# Swapping interface residues in a nanobody against an Oceanobacillus DnaA N-terminal domain-containing protein

The target is the DnaA N-terminal domain-containing protein from Oceanobacillus (possibly one domain of it): MDVEQLWSEVLERIQQRIQKASYDTWFKNTKAVEMKDNLLIIETANEFQRDWLENRYKEQVEELLYVLTGERLKASFTIGEKMMMTSSTTEAHSQTKYIDVSDLLKKIENLERRVSELEKK

The starting nanobody, numbered sequentially along the chain: QVQLVESGGGLVQAGGSLRLSCAASGSISSIPYMGWYRQAPGKQRELVAAIMSGGSTNYADSVKGRFTISRDNAKNTVYLQMNSLKPGDTAVYYCNLQGKSSSPEDEYWGQGTQVTVSS

In silico complex, binder last:
């Protein structure tokens, strides 16, 4: 299934579940950009949106993915390169903020591993 | 049951200030997200400002530098300080509180408070 079509179907079901103002705040401007190893990558507009989706909606999204595909897929939320550039485009420091999505995903995986190791105590 | 009480709205002249507050009471275990939305006649409800329990904030571009959101976690209360008000800020303002669960039952909306900015 095409990742854009899959995400559109997820969004349609979420629109039916939550109030429009909340949908517009958290979901309206998101897009799925790729699927790697059963991990669906969804771009968000900013860190505030990414963190909220990751912490509050990830489980619901993953259940909808299972309903739609029959597979236990995972979701990951990232900040889009365009939005990272816009957030970084203040005067003299903008060029140091460009981040490739793949590199960001690797950093997220590393941080998650480190947090998991700390929580084992 | 969770209950939201909004206050602080009213009529104010352009350039003036208002402070909105929204207090949550009842059986709430945690409220990681608190925000303010507004709706003008004939328009859709839009985000004005939001704040997480950790203190991170987000503002609509139209209010940056004029509005400040804050929260008191012990009182489950969110505030919106609105300075340099313009006629275009006229709307019903709603507080929105969201708990940790993504269930619709763990999202709360106030009944709205009118803000009217006269020229």
């Amino acid at each position: 299934m095409d990742v854009e079509q899959l995400w559109s179907e997820v969004l349609e079901r979420i629109q039916q579940r939550i109030q429009k103002a909340s949908y517009d705040t958290w979901f309206k401007n998101t897009k799925a950009v790729e699927m790697k190893d059963n991990l669906l990558i969804i771009e968000t507009a900013n860190e505030f949106q990414r963190d909220w989706l990751e912490n509050r909606y990830k489980e619901q999204v993953e259940e909808l993915l299972y309903v739609l595909t029959g597979e236990r897929l995972k979701a990951s939320f990232t900040i889009g390169e365009k939005m990272m550039m816009t957030s970084s485009t203040t005067e003299a420091h903008s060029q140091t903020k460009y981040i490739d999505v793949s590199d960001l995903l690797k950093k997220i995986e590393n941080l998650e591993r480190r947090v998991s190791e700390l929580e084992k105590k | 049951q969770v209950q939201l009480v909004e206050s602080g709205g009213g009529l104010v002249q352009a350039g003036g200030s208002l402070r909105l507050s929204c207090a949550a009471s009842g059986s709430i275990s945690s409220i990681p997200y608190m925000g303010w939305y507004r709706q003008a006649p004939g328009k859709q409800r839009e985000l004005v400002a939001a704040i997480m329990s950790g203190g991170s904030t987000n503002y609509a571009d139209s209010v940056k530098g004029r509005f400040t959101i804050s929260r008191d976690n012990a009182k489950n209360t969110v505030y919106l300080q609105m300075n340099s008000l313009k006629p275009g800020d006229t709307a019903v303002y709603y507080c929105n509180l969201q708990g940790k669960s993504s269930s619709p039952e763990d999202e709360y909306w106030g009944q709205g408070t009118q803000v009217t900015v006269s020229s």

The structures and the binding outcomes here are all computed, not measured, so read every effect as a model's prediction.

## 1. M52->L + S56->R + Q98->E

In CDR2, M52 lies against the target's F48 and W52, while S56 only grazes F48. In CDR3, Q98 hydrogen-bonds to the target's W52 and R56 and rests against both. The swaps bring in leucine, arginine and glutamate respectively.

The variant ranks far lower than the baseline, which stays as it is. The model finds no reliable placement for it, so there are no new contacts to read, and the three swaps can't be told apart.

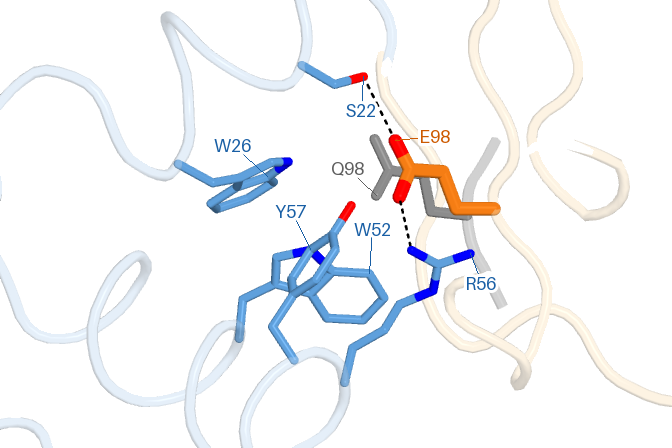
Q98->E near the target's W52 and R56, with the old side chain in gray, the new one in orange and the target's residues in blue. Only one of the repeated predictions is pictured each time, with dashes for its possible hydrogen bonds; only those that persist from model to model count as bonds in the text.

## 2. A50->G + D106->I + E107->K

A50, in CDR2, sits against the target's F48. In CDR3, D106 makes a hydrogen bond to target R56 through its backbone, and E107 hydrogen-bonds to target S22.

Predicted binding is greatly reduced, and none of the three is kept. Again the modelled complex is too uncertain to give contacts. One plausible factor is E107->K, which reverses a charge near the target's R17 and K20, but the other two swaps may matter as much.

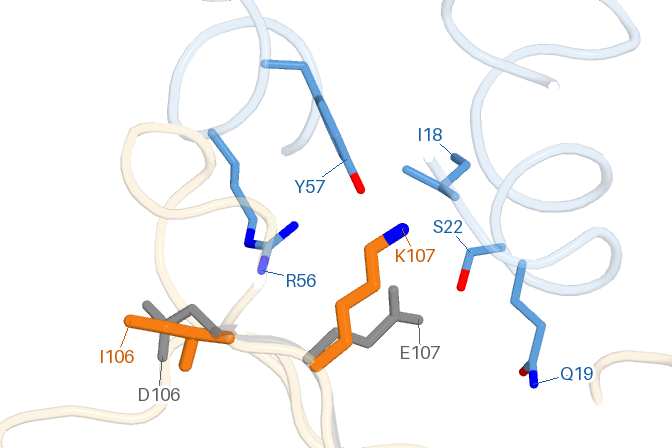
E107->K and D106->I near the target's S22 and R56, with the variant laid onto the earlier design's pose.

## 3. Y33->I + S56->T + K100->T

Y33, in CDR1, rests against three aromatic residues of the target: W26, F48 and W52. S56 makes slight contact with F48, and K100, in CDR3, makes slight contact with R56.

This step is predicted to impair binding severely, so the baseline is unchanged. No dependable interface is modelled. Y33 has the most contact to lose, and isoleucine has no aromatic ring to offer in its place, which may be part of the reason.

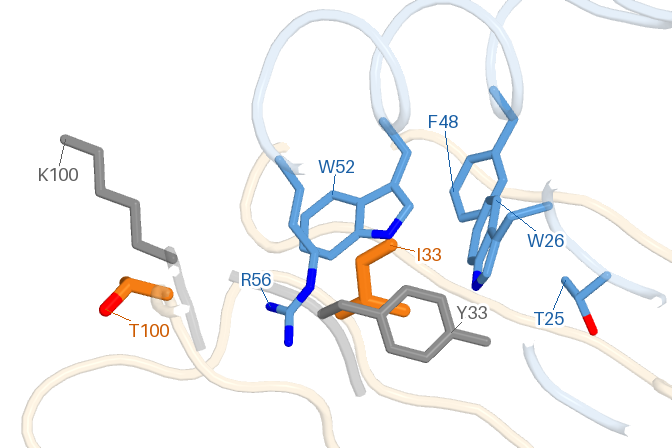
Y33->I and K100->T near the target's W26, F48, W52 and R56.

## 4. P32->I + G99->T + K100->M

P32, in CDR1, lies against the target's W52. G99 hydrogen-bonds to target R56 through its backbone, and K100 sits at the edge of the same arginine.

The variant falls far below the baseline and is dropped. The model can't place it with confidence, so the contacts don't say which swap is to blame.

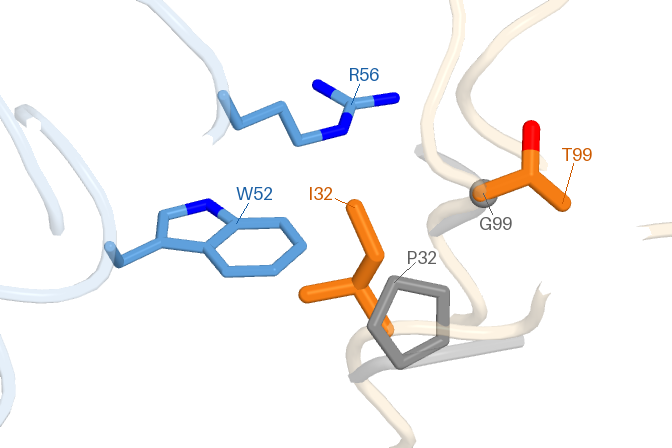
P32->I and G99->T near the target's W52 and R56, with the variant laid onto the earlier design's pose.

## 5. I51->R + T57->S + E107->A

I51 and T57, both in CDR2, make only light contact with the target's F48. E107 holds its hydrogen bond to S22.

The modelled interaction gets much weaker, and the starting design remains the baseline. With no trustworthy pose, the cause stays open. Alanine can't make the side-chain hydrogen bond that E107 makes, which probably doesn't help.

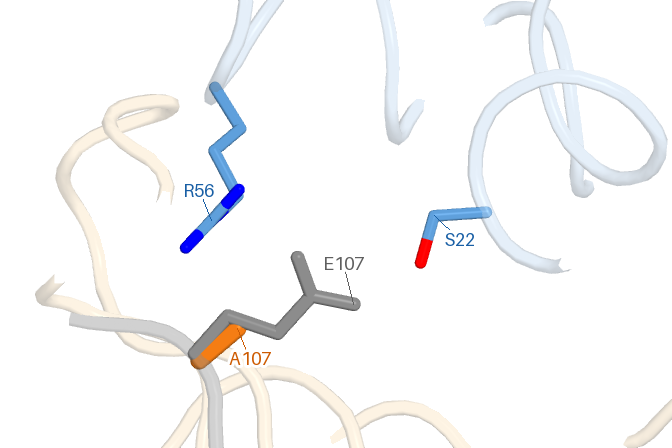
E107->A near the target's S22 and R56, with the variant laid onto the earlier design's pose.

## 6. M52->R + S56->R + N58->I

M52 touches the target's F48 and W52, S56 skims F48, and N58, also in CDR2, rests against F48.

The variant ranks lower, though not drastically so, and the baseline holds. R56 of the binder forms a salt bridge with the target's D51, and I58 keeps the contact with F48. R52, however, has only marginal contact with D51, W52 and N55. The likely reason is that a charged side chain replaces a greasy one beside aromatic residues, and the new salt bridge doesn't make up for it.

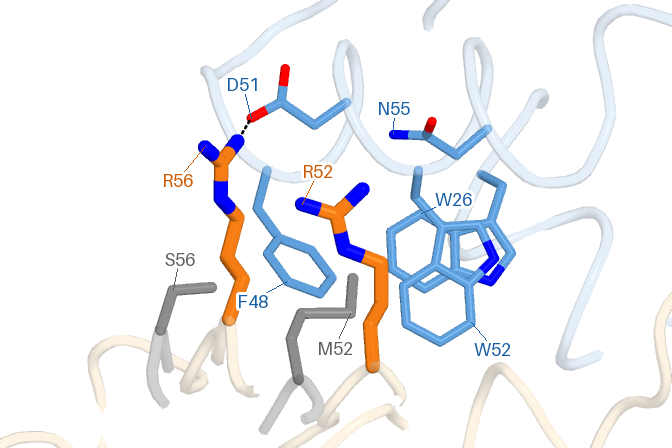
M52->R and S56->R near the target's F48, D51, W52 and N55.

## 7. G99->A + S102->N

G99 offers its backbone hydrogen bond to the target's R56. S102, in CDR3, lies against R56 and Y57 and hydrogen-bonds to Q60 through both backbone and side chain.

Predicted binding is reduced, and neither swap is kept. A99 and N102 both lose lasting contact with the target. The backbone hydrogen bonds from S101 and D106 to R56 disappear too, as does Q98's packing there. This stretch of CDR3 seems to depend on its backbone path, though the pair doesn't show which swap disturbs it.

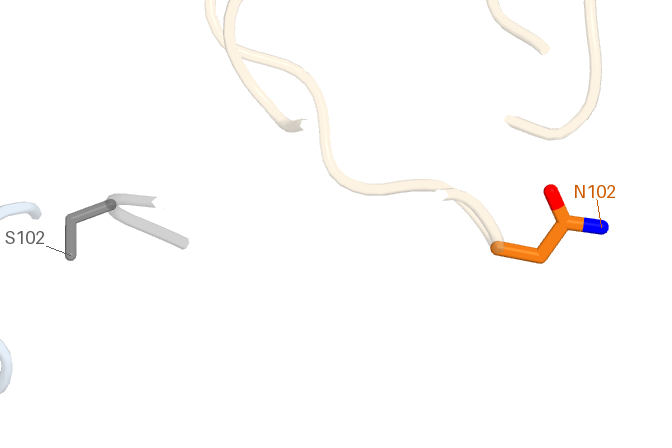
S102->N, with the old binder laid onto the new pose and no target residue close enough to be drawn.

## 8. M52->L + N58->I + Q98->F

M52 covers the target's F48 and W52, N58 rests against F48, and Q98 both hydrogen-bonds to and lies against W52 and R56.

This variant ranks far higher and becomes the new baseline, with all three swaps carried forward. L52, I58 and F98 keep the packing of the residues they replace, although Q98's hydrogen bonds are gone. The binder's L47 now meets the target's T25 and W26, and P104 meets R17, while S102 loses most of its contact. Greasier side chains probably suit this aromatic surface better, but the three arrive together and share the credit.

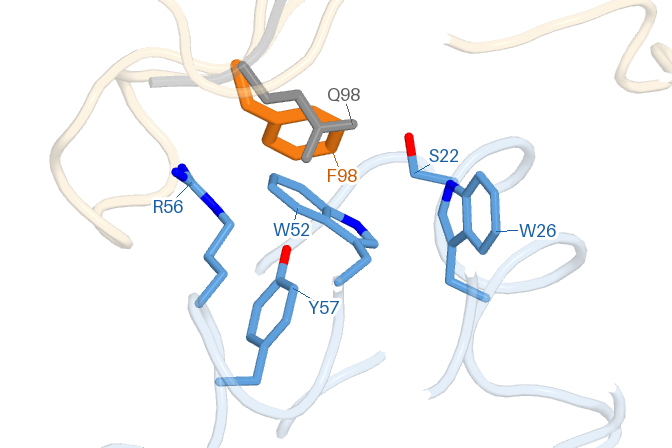
Q98->F near the target's W26, W52 and R56.

## 9. I58->M + F98->M + S102->G

I58 lies against the target's F48, and F98 against W52 and R56. S102 now has only slight contact with R56 and Q60.

The result ranks far below the baseline, which is kept. Yet M58 still covers F48, M98 reaches W26 as well as W52 and R56, and G102 gains a backbone hydrogen bond to Q60. Elsewhere L47 loses W26, P104 loses R17, and E107 loses a hydrogen bond to the backbone of Q19. These modest changes don't really explain so large a drop.

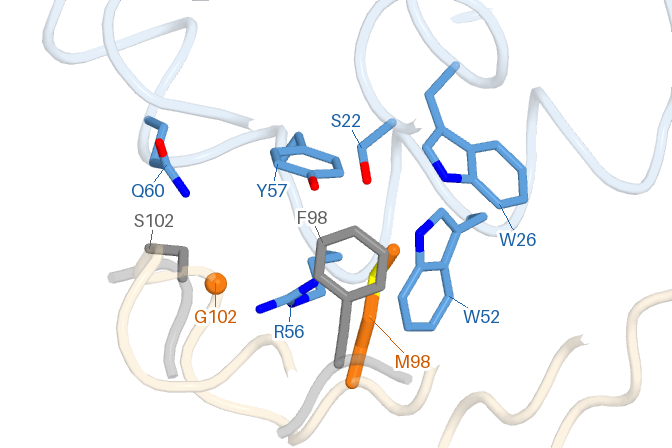
F98->M and S102->G near the target's W26, W52, R56 and Q60.

## 10. Y33->I + T57->I + D106->W

Y33 spans the target's W26, F48 and W52. T57 brushes F48, and D106 brushes R56.

Predicted binding is much reduced, and all three swaps are dropped. I33 keeps only W52. W106 finds plenty of contact, with I14, R17, I18, Y57 and Q60, plus a backbone hydrogen bond to Y57, but the whole pose shifts. A bulky residue at 106 may push the binder off its earlier placement, at the cost of contacts such as P32 with W52.

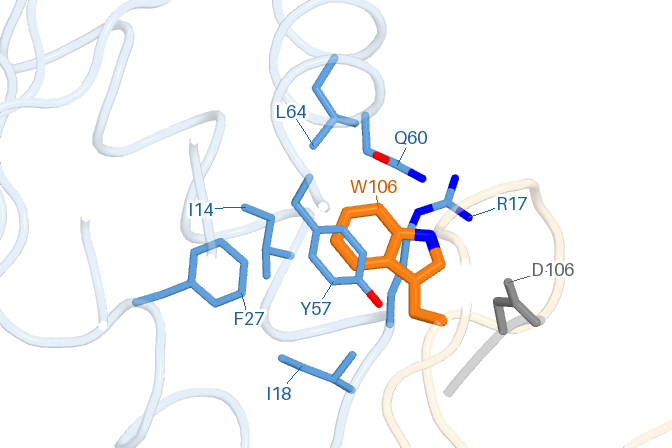
D106->W near the target's R17, I18, Y57 and Q60, with the old binder laid onto the new pose.

## 11. P32->A + Y33->F + S101->T

P32 rests against the target's W52, Y33 against W26, F48 and W52, and S101 hydrogen-bonds to R56 through its backbone.

The modelled interaction gets stronger, and A32, F33 and T101 join the baseline. All three keep the listed contacts of their predecessors. F98 moves from R56 to S22, and Y37, in the framework, loses its hydrogen bond to T25. F33 shows that the tyrosine's hydroxyl isn't needed for this packing, but the contacts don't single out the source of the gain.

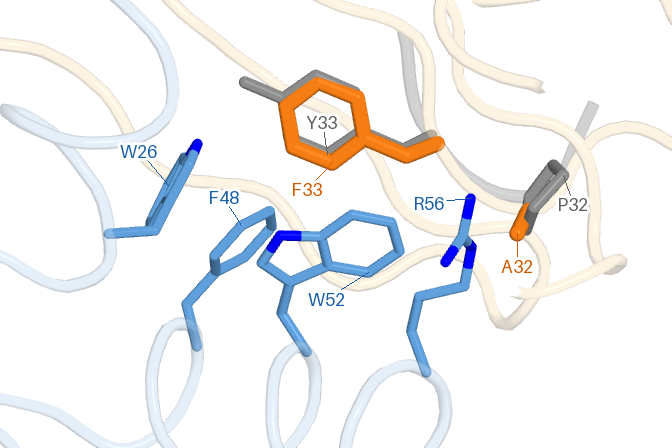
Y33->F and P32->A near the target's W26, F48 and W52.

## 12. F33->M + D106->G

F33 lies against the target's W26, F48 and W52, while D106 has only slight contact with R56.

This pair is predicted to improve binding, so M33 and G106 enter the baseline. M33 holds the same three aromatics, and G106 stays at the edge of R56. Y37 regains its hydrogen bond to T25, and A50 now also meets W26. Methionine is flexible as well as greasy, which may help it fit among the rings, but the removal of D106's charge could contribute too.

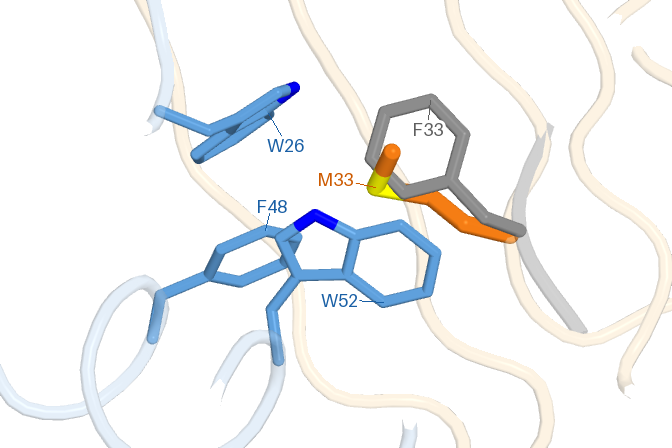
F33->M near the target's W26, F48 and W52.

## 13. M33->Y + L52->F + I58->N

M33 touches the target's W26, F48 and W52, L52 touches F48 and W52, and I58 touches F48. Two of these swaps restore starting residues, Y33 and N58.

The variant ranks far lower, and the baseline stands. Y33 no longer reaches F48, although F52 adds W26 to its contacts and N58 keeps F48. Around them, Y37, L47 and A50 all lose contacts with W26. Two larger aromatic side chains may crowd this patch.

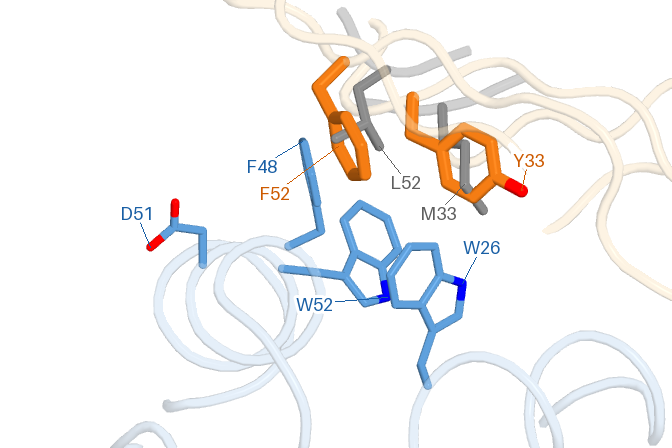
L52->F and M33->Y near the target's W26, F48 and W52.

## 14. A50->I + G99->Y

A50 fits against the target's W26 and F48, and G99 keeps its backbone hydrogen bond to R56.

Predicted binding drops sharply, and neither swap is kept. Y99 retains the backbone bond, but I50 touches only W26. M33 also loses F48, and Y37 loses its packing against T25 and its hydrogen bond to W26. The extra bulk at 50 is a likely cause, with G99->Y not ruled out.

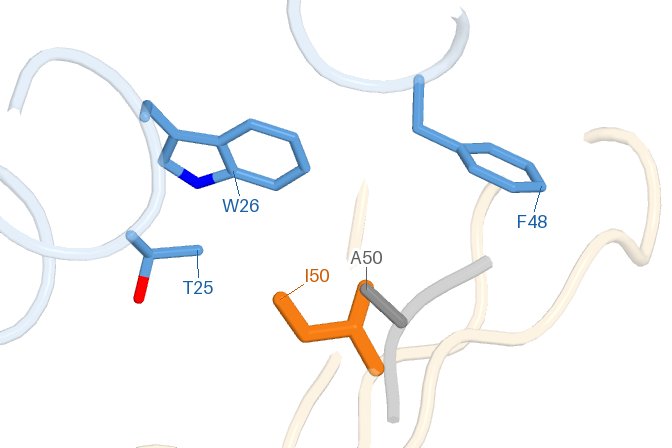
A50->I near the target's T25, W26 and F48.

## 15. M33->H + S102->W + G106->D

M33 covers the target's W26, F48 and W52, S102 lightly meets R56 and Q60, and G106 lightly meets R56. The last swap brings back the starting aspartate.

The step is predicted to impair binding badly, and the baseline doesn't change. No believable pose comes out, so the contacts can't explain the fall. Histidine is more polar than methionine, a probable handicap among aromatic rings.

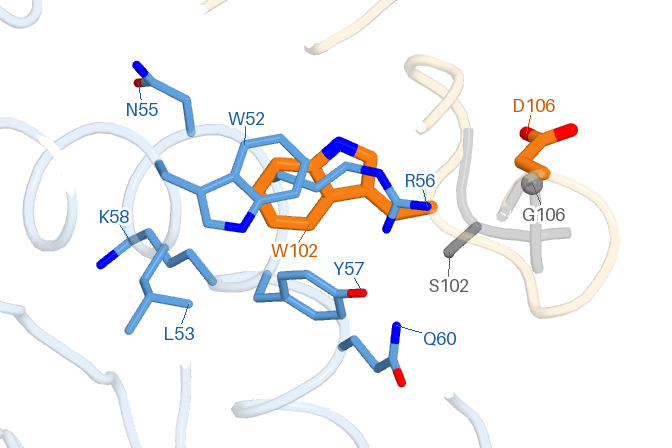
S102->W and G106->D near the target's R56, Y57 and Q60, with the variant laid onto the earlier design's pose.

## 16. L52->T + K100->E + T101->I

L52 rests against the target's F48 and W52, K100 grazes R56, and T101 hydrogen-bonds to R56 through its backbone.

The variant ranks far below the baseline, and all three swaps are discarded. T52 has no lasting contact, while E100 and I101 merely graze Q60, so the backbone bond is lost. F98 picks up I18, W26 and Y57, but A32, L47 and A50 each lose a contact. Threonine is shorter and more polar than leucine, which probably costs packing at 52.

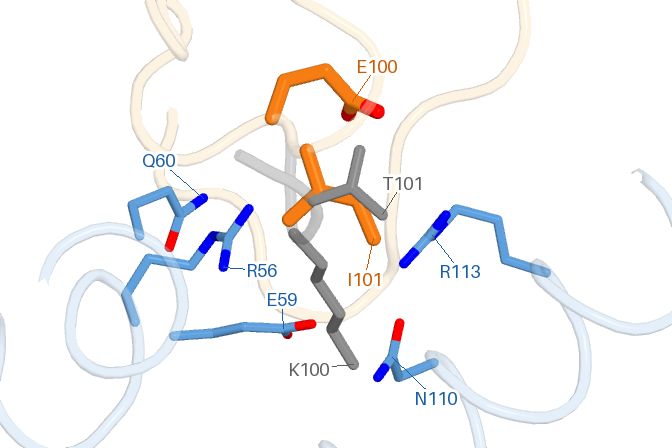
T101->I and K100->E near the target's R56 and Q60, with the old binder laid onto the new pose.

## 17. K100->Q + E107->T

K100 has slight contact with the target's R56. E107 is busier: it lies against I18 and Q19, and its side chain hydrogen-bonds to S22 and to the backbone of Q19.

Predicted binding is far weaker, and the baseline is retained. The model gives no firm placement. Threonine is shorter than glutamate and uncharged, so it probably can't replace E107's contacts, though K100->Q may also play a part.

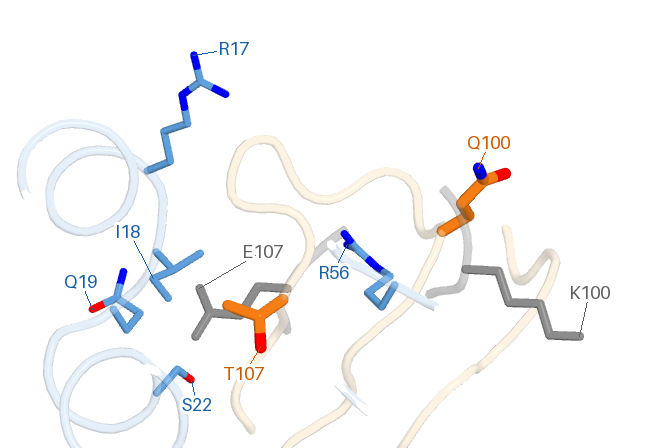
E107->T and K100->Q near the target's I18, Q19, S22 and R56, with the variant laid onto the earlier design's pose.

## 18. F98->I + G99->Q

F98 lies against the target's S22 and W52, and G99 supplies its backbone hydrogen bond to R56.

This variant also ranks far lower, so F98 and G99 stay. I98 meets W52 and R56, and Q99 keeps the backbone bond. The visible losses are elsewhere: M33 gives up W26 and F48, and Y37 its hydrogen bond to W26. Isoleucine lacks the aromatic ring of F98, which may weaken the hold on W52.

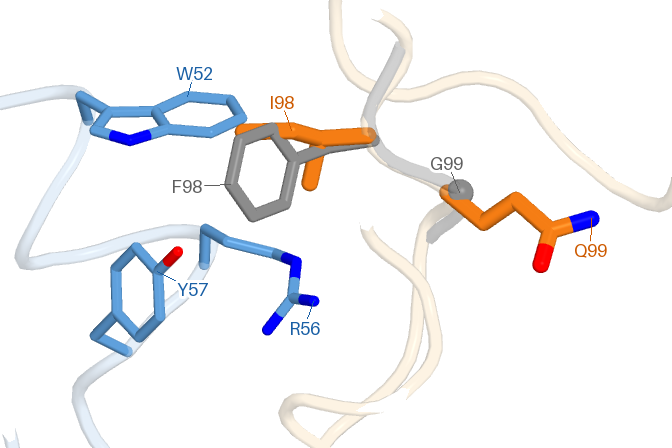
F98->I and G99->Q near the target's W52 and R56, with the old binder laid onto the new pose.

## 19. S56->D + T57->N + S102->E

S56 and T57 both skim the target's F48, and S102 makes light contact with R56 and Q60.

The modelled interaction gets weaker, and the baseline is left alone. D56 does rest against F48, but its negative charge sits close to the target's D51, and that repulsion is the likeliest cost. N57 changes little, and E102 has no lasting contact. L52 and I58 gain W26, while M33 loses F48 and Y37 loses contacts with T25 and W26.

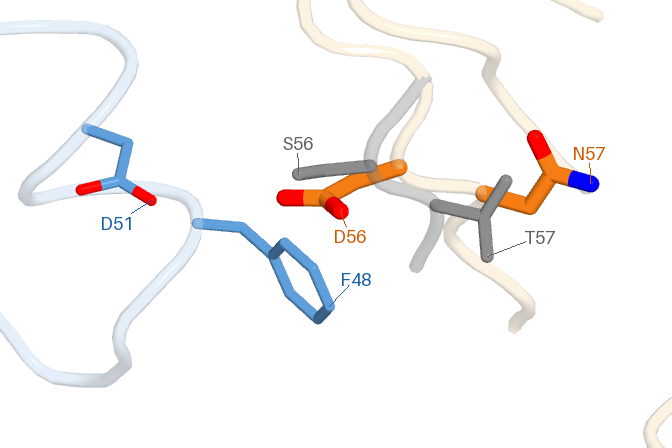
S56->D and T57->N near the target's F48 and D51.

## The best design, and what this target wants

The best design is the baseline set at step 12. It carries P32->A, Y33->M, M52->L, N58->I, Q98->F, S101->T and D106->G, and is predicted to bind far better than the start: QVQLVESGGGLVQAGGSLRLSCAASGSISSIAMMGWYRQAPGKQRELVAAILSGGSTIYADSVKGRFTISRDNAKNTVYLQMNSLKPGDTAVYYCNLFGKTSSPEGEYWGQGTQVTVSS

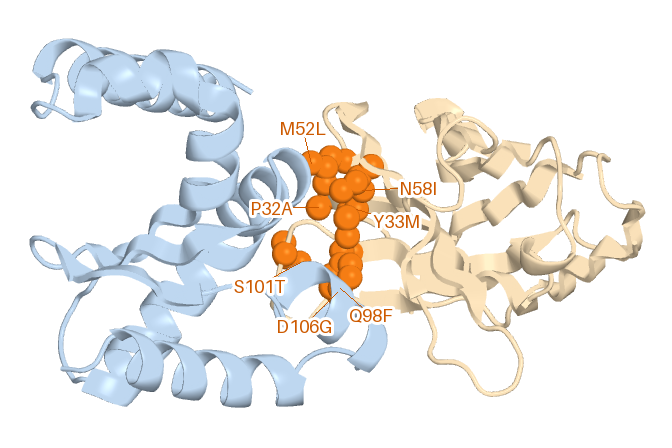
The whole final complex, with the target in pale blue, the binder in pale orange and the side chains that differ from the start as orange spheres.

The predictions favor a greasy binder surface against the target's W26, F48 and W52. Positions 33, 52, 58 and 98 carry most of it, as methionine, leucine, isoleucine and phenylalanine. Greasiness alone isn't enough: isoleucine at 33 or 98 and phenylalanine at 52 all appear in variants that rank far lower. Polar or charged replacements at 33, 52 and 98 do poorly as well, always with other swaps alongside.

Position 50 appears to want something small. Alanine is the best residue seen there, and both glycine and isoleucine come in failing groups.

At the target's R56, the backbone hydrogen bonds from G99 and T101 look worth keeping. Every swap of G99 ranks lower, even when the bond survives, so the bond isn't the whole story. Glycine at 106 is in the best design, while isoleucine, tryptophan and a return to aspartate all sit in far weaker variants.

E107 is the clearest polar position, with its contacts to I18, Q19 and S22. Alanine, lysine and threonine there all coincide with large predicted losses, though never in isolation. Near the target's D51, a negative charge at 56 is best avoided, and a positive one didn't rescue its variant despite a salt bridge.